The binder covers a surface of β-strands and adjoining loops on a DUF4402 domain-containing protein from Parasphingopyxis, where nonpolar side chains lie among polar groups and exposed backbone. It is a minibinder of 79 residues.

Target sequence: MKYAKGAARLLGMIGLTAGGATAAQAGMESAHADARILGLLSVSAGDVLSFGSFSEAAGGGIIDMATNGSTNCVGFQWCGGSPQPGTFDVSGEPNHSVHISMPGNFFLHSGGNSVEIGNVVFTGSGVTMQSYFHSNAVLDASGALEFRITGSLWAQPGTPAGSYSGTYTVTVDYQ

Starting binder sequence: MSFSSEPKSDAEYLKELDKIKNPEHRALVKEFFEKYKDHPHVAGYFAYLVAIADKKSYEAFKKFMAELEPQVEKRVAEQ

A model of the two together, with the target as the first chain:
Amino acid sequence: MKYAKGAARLLGMIGLTAGGATAAQAGMESAHADARILGLLSVSAGDVLSFGSFSEAAGGGIIDMATNGSTNCVGFQWCGGSPQPGTFDVSGEPNHSVHISMPGNFFLHSGGNSVEIGNVVFTGSGVTMQSYFHSNAVLDASGALEFRITGSLWAQPGTPAGSYSGTYTVTVDYQ
Amino acid sequence: MSFSSEPKSDAEYLKELDKIKNPEHRALVKEFFEKYKDHPHVAGYFAYLVAIADKKSYEAFKKFMAELEPQVEKRVAEQ
């Protein structure tokens, strides 16, 4: 019972003095443990992420939304409506770091048809992009963070005009 | 069907090009890959181009890729 948690397994067959005293050297190590309760982390959605409206994608099409919210369309005869970034509000432990993430691409639907959303970027004050779908951020002195989501819409050839909508999941975790 | 952002090896990308039946279309997508292969976050654009190449005439596909390139450059620069 001398091998406490965290003790290295250093006792090989060191000095295997056969038959003699079984000089087992018990390794014991005390470790300091701390715990800190952080403020409840909550995330709420603000503005709805919208890529606006677009014509039938007869030959396919892409809508890229830049981090400033502006959009560019390729392949559609026309794009319109009121595209806008999604926004989220976070509250939690003041001045603490968080990680913002999504699993990956997701889909918007209209009837039996879908368009794919990918290349997602999170931006905002105190937000630093790591990669698509992943950013680090810091809550402000009041424990608040606002960030926006932008990305790309991918339409296969033959995608009809319609109202494409769906849900997606954004996760915020303390670091 | 998903246009994954996950990077693939050069061999995997070159294998994906074989899905494009029209040689002229394939050459355009190969040129795109060679230009952007060191930018791991363009995998979705590559997968999309492979999926649609044979569904457009050569001139329509060439125009599409030319219009897309500035947008790809912008996305690459955002990293």

At the start, the binder's third helix lies across the target's Ile62, Asp64, Trp154 and Pro157. Its fourth helix follows the target from Ile62 to Gly75, and its N-terminal loop reaches the target's Asn105, Glu116 and Asn119. Each candidate is made from the best design so far, called the parent, and compared with it. All structures and outcomes here are computed predictions, untested by experiment.

When it comes to Y45A, predicted binding gets far worse. In the parent, Tyr45 on the third helix hydrogen-bonds to the target's Asp64 and rests against its Trp154. A methyl group can do neither job, and the candidate cannot be placed on the target with confidence, which suggests that the tyrosine anchors the complex.

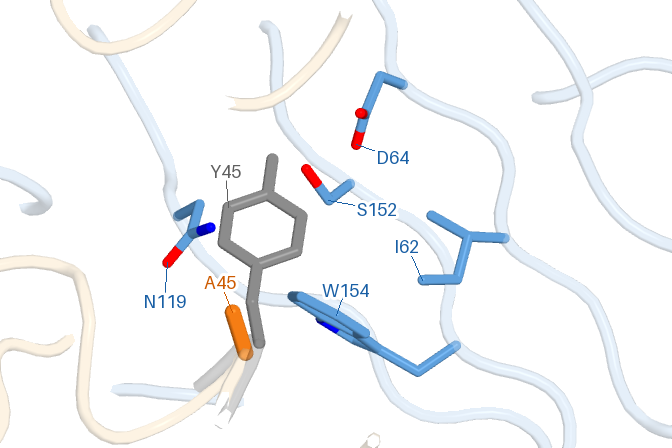
Y45A is overlaid on the parent's pose, with the old side chain gray, the new one orange, and target residues, including Asp64 and Trp154, blue. Dashes in these pictures mark polar contacts in a single prediction; only those that persist from model to model count as bonds in the text.

K74L yields a binder expected to grip the target about as firmly as the parent, which stays in place. Lys74, on the fourth helix, touches the target's Ala66, whereas leucine finds no lasting partner. The binder's Arg75 also loses a hydrogen bond to the backbone of target Asn119. Neither contact seems to contribute much.

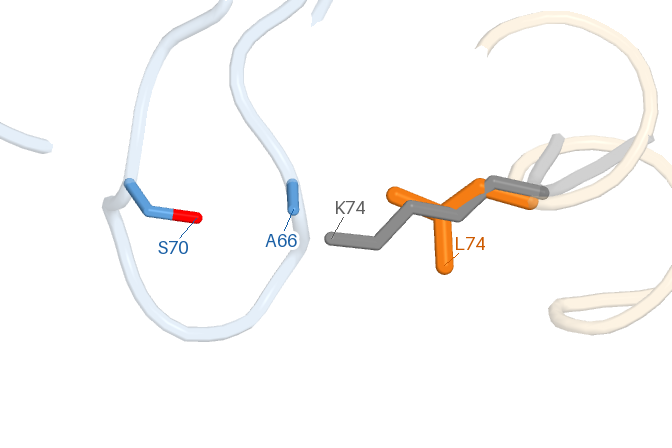
K74L is shown with the target's Ala66 and Ser70.

Taken on its own, Y48F appears to favor binding in the model, and the candidate becomes the parent. Tyr48, on the third helix, hydrogen-bonds to the target backbone at Gly61 and Ala155. Phenylalanine gives up those bonds, keeps the packing against the target's Ile62, Trp154 and Ala155, and also settles against Gly60 and Gly61. A hydroxyl must shed water to enter an interface, and here its bonds may not repay that cost.

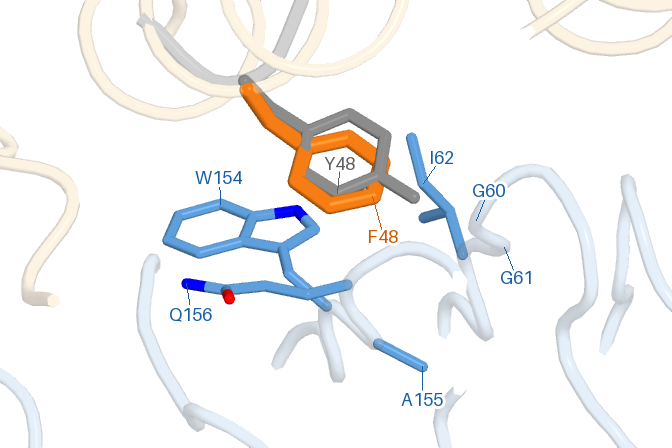
Y48F is shown among the target's Gly60, Gly61, Ile62, Trp154 and Ala155.

The outcome of E67W is a large loss of predicted binding. Glu67, on the fourth helix, lies against the target's Val74. With tryptophan there, no reliable arrangement of the complex emerges. The indole may be too bulky for the site, although there are no dependable new contacts to confirm this.

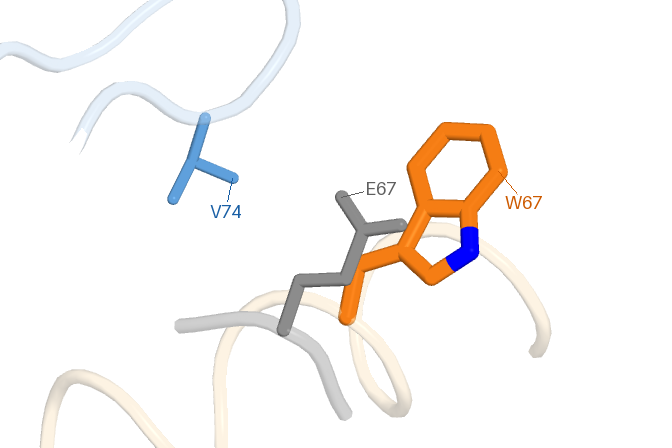
E67W is shown beside the target's Val74.

With K55E, predicted affinity is roughly retained, and the parent is kept. Lysine and glutamate both reach from the third helix to the target's Pro157, while the binder's Arg75 gains a hydrogen bond to the backbone of target Gly151. Since reversing the charge matters so little, the proline contact probably relies on the methylene groups common to both side chains.

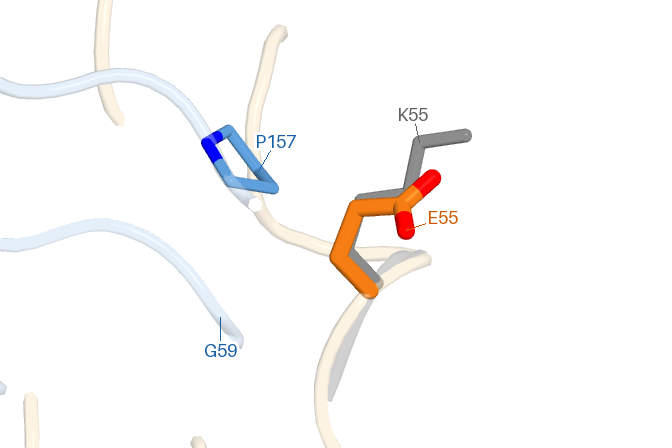
K55E is shown with the target's Gly59 and Pro157.

For Q71M, the computed binding verdict is favorable, and the edit is carried forward. Gln71, on the fourth helix, hydrogen-bonds to the target's Asp64 and to the backbone of its Asn72. Methionine forgoes these bonds and lies along the target's Asp64, Asn72, Cys73 and Val74. Broader packing by a flexible, nonpolar chain seems to be worth more here than the amide's polar bonds.

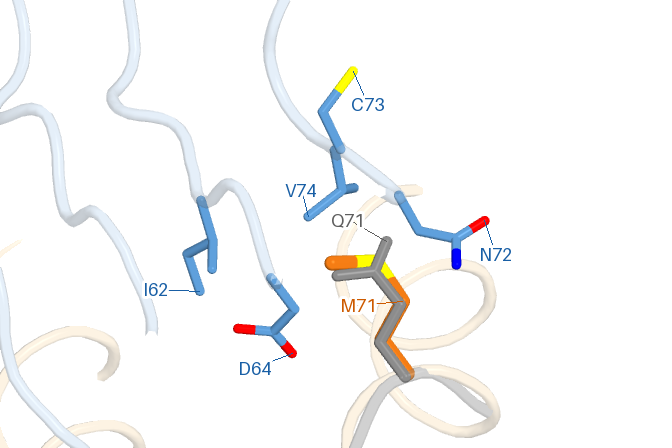
Q71M is shown with the target's Asp64, Asn72, Cys73 and Val74.

When it comes to M1Q+V76I, modelled binding gets better, and both edits pass into the parent. The binder's first residue only grazes the target's Glu116 and Gln156 in either form, and loses a faint contact with its Phe107. Position 76, on the fourth helix, makes no persistent contact before or after. Elsewhere, binder Ser5 meets target Tyr132, binder Tyr45 regains its packing on target Trp154, and binder Arg75 trades a bond to the target backbone at Asn119 for one at Gly151. The edited residues' own contacts do not explain the gain, and neither edit can be credited alone.

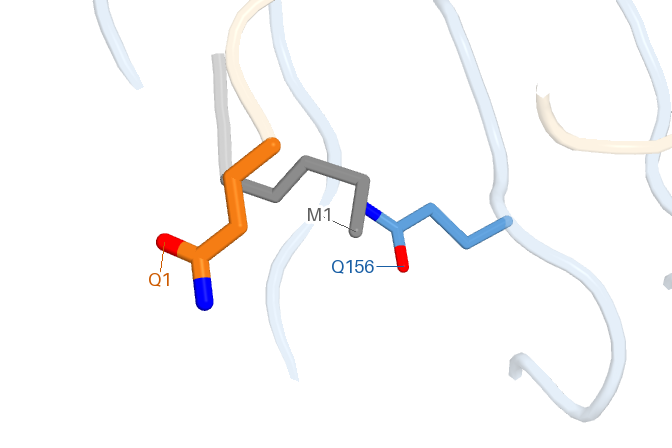
M1Q is shown near the target's Gln156.

Y45F yields a binder predicted to hold the target far less firmly than the parent does. The binder's Tyr45 contacts the target's Ile62, Asp64 and Trp154 and hydrogen-bonds to Asp64, while phenylalanine keeps only Ile62. The binder's Leu68 also comes away from that isoleucine. Unlike the hydroxyl removed at position 48, this one has a charged partner, and the bond may both stabilize the complex and position the ring.

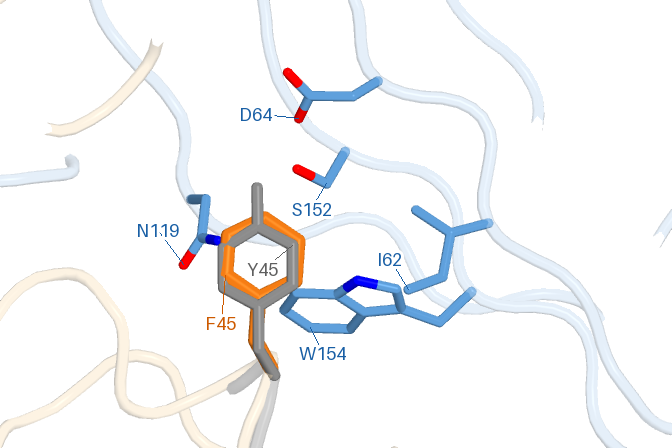
Y45F is shown with the target's Ile62, Asp64 and Trp154.

By itself, L68K appears to disfavor binding strongly in the model. Leu68, on the fourth helix, packs against the target's Ile62, whereas lysine merely brushes its Val74. The binder's Met71 now touches that isoleucine, but its Tyr45 loses target Trp154 and its Arg75 loses the backbone bond to target Met65. A charged group is probably a poor fit for this nonpolar patch.

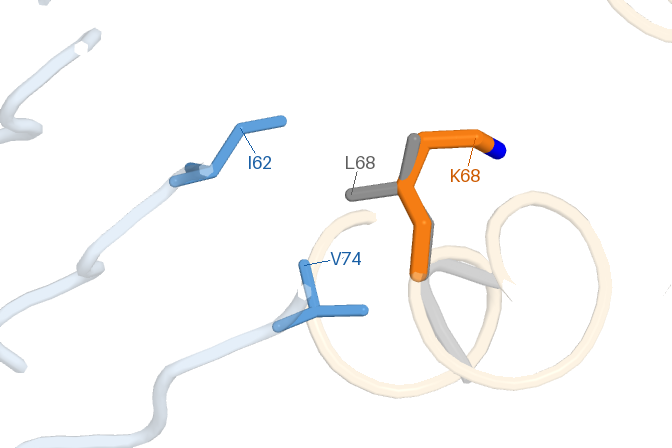
L68K is shown with the target's Ile62 and Val74.

The outcome of E67N is no real change in predicted binding, so the edit is left behind. Asparagine touches the target's Val74 as glutamate does. Read alongside E67W, this suggests that the position can do without its charge provided the side chain stays modest in size.

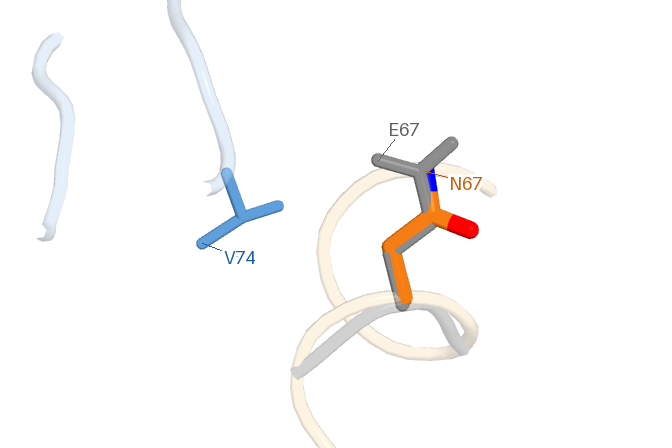
E67N is shown beside the target's Val74.

With R75E, computed affinity falls far below the parent's. Arg75, on the fourth helix, forms a salt bridge with the target's Asp64 and hydrogen-bonds to its Ser152 and to the backbone of its Met65 and Gly151. Glutamate keeps only the serine bond and brings a negative charge close to the aspartate. The binder's Tyr45 also loses its packing on target Asp64 and Trp154. Repulsion and lost bonds probably act together.

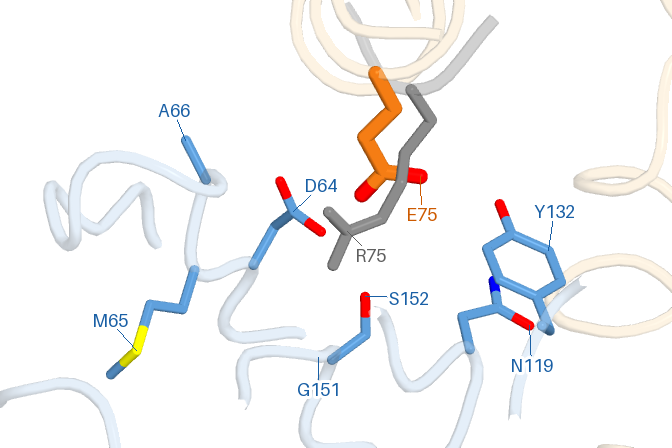
R75E is shown among the target's Asp64, Met65, Gly151 and Ser152.

For M71Q, the predicted binding verdict is unfavorable. The restored glutamine hydrogen-bonds to the target's Asp64 again and touches its Asn72, but gives up methionine's contacts with target Cys73 and Val74. The reversal agrees with the earlier comparison and supports a preference for nonpolar packing at this position.

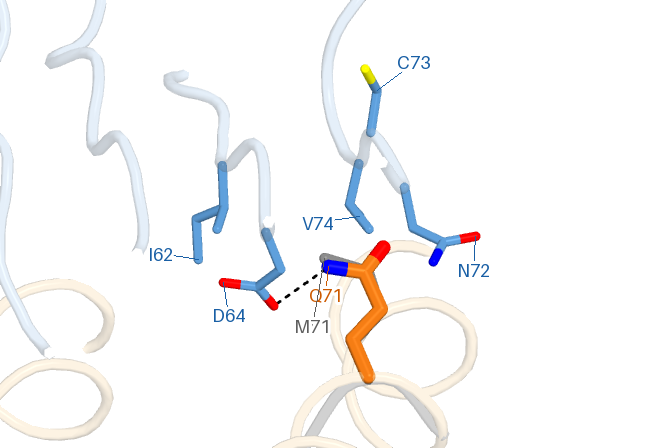
M71Q is shown with the target's Asp64, Asn72, Cys73 and Val74.

When it comes to F3K, binding is predicted to get much worse. Phe3, in the binder's N-terminal loop, sets its ring against the target's Glu116, Trp154 and Gln156, while its backbone hydrogen-bonds to target Asn105 and Glu116. Lysine holds no stable contact, even with that glutamate available, and the binder's Ser2 and Ser5 lose their hydrogen bonds to the target too. The ring seems to pin the whole segment in place.

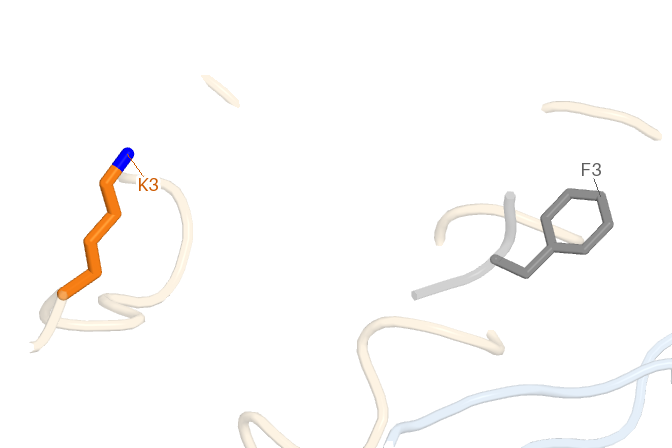
F3K is shown with the parent binder overlaid on the new pose and no target residue near enough to be drawn.

F3L yields a binder expected to grip less firmly than the parent. Leucine keeps the packing and backbone bond with the target's Glu116 but loses its Asn105, Trp154 and Gln156, and the binder's Ser5 again lets go. The loss is smaller than with lysine, suggesting that a nonpolar chain does part of the job and that a broad aromatic face does it better.

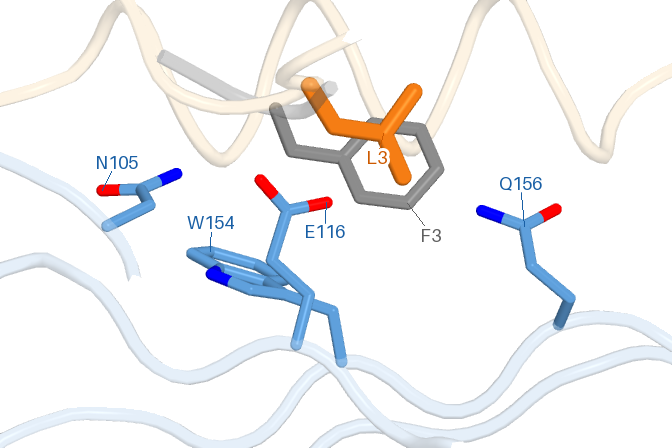
F3L is shown with the target's Asn105, Glu116, Trp154 and Gln156.

Taken on its own, F64I appears to disfavor modelled binding by a wide margin. Phe64, on the fourth helix, spans the target's Ile62, Val74 and Gly75, while isoleucine reaches only Val74. The binder's Ser5 and Tyr45 lose contacts as well. Both side chains are hydrophobic, so the difference probably lies in reach and shape.

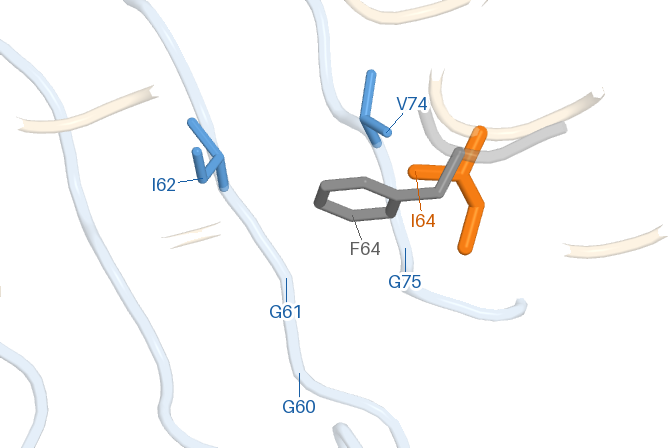
F64I is shown with the target's Ile62, Val74 and Gly75.

The best design overall is M1Q+Y48F+Q71M+V76I. It is predicted to bind far better than the starting design, and its interface is modelled with confidence.

Final binder sequence: QSFSSEPKSDAEYLKELDKIKNPEHRALVKEFFEKYKDHPHVAGYFAFLVAIADKKSYEAFKKFMAELEPMVEKRIAEQ

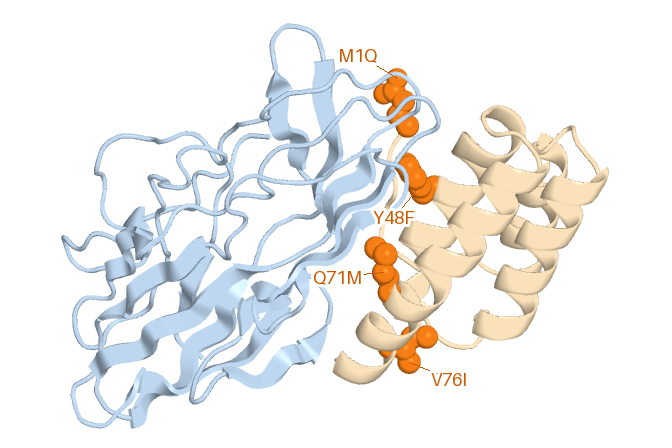
The whole final complex is shown with the target pale blue, the binder pale orange, and the side chains that differ from the start as orange spheres.

The predictions favor a binder that covers the target's Ile62, Val74 and Trp154 with well-fitted nonpolar side chains: phenylalanine at binder positions 3, 48 and 64, leucine at 68 and methionine at 71. They also favor specific partners for the target's Asp64, namely the hydroxyl of binder Tyr45 and the positive charge of binder Arg75. The binder's Gln1 and Ile76 are supported only as a pair, while positions 55, 67 and 74 tolerate glutamate, asparagine and leucine, respectively, without clear benefit.

The changes to avoid in the binder, by the same predictions, are lysine at 3 or 68, a negative charge at 75, loss of the hydroxyl at 45, smaller aliphatic chains in place of the rings at 3 and 64, and the bulk of tryptophan at 67. Hydrogen bonds are best judged site by site, since the model favors keeping them at 45 and 75 and exchanging them for nonpolar packing at 48 and 71.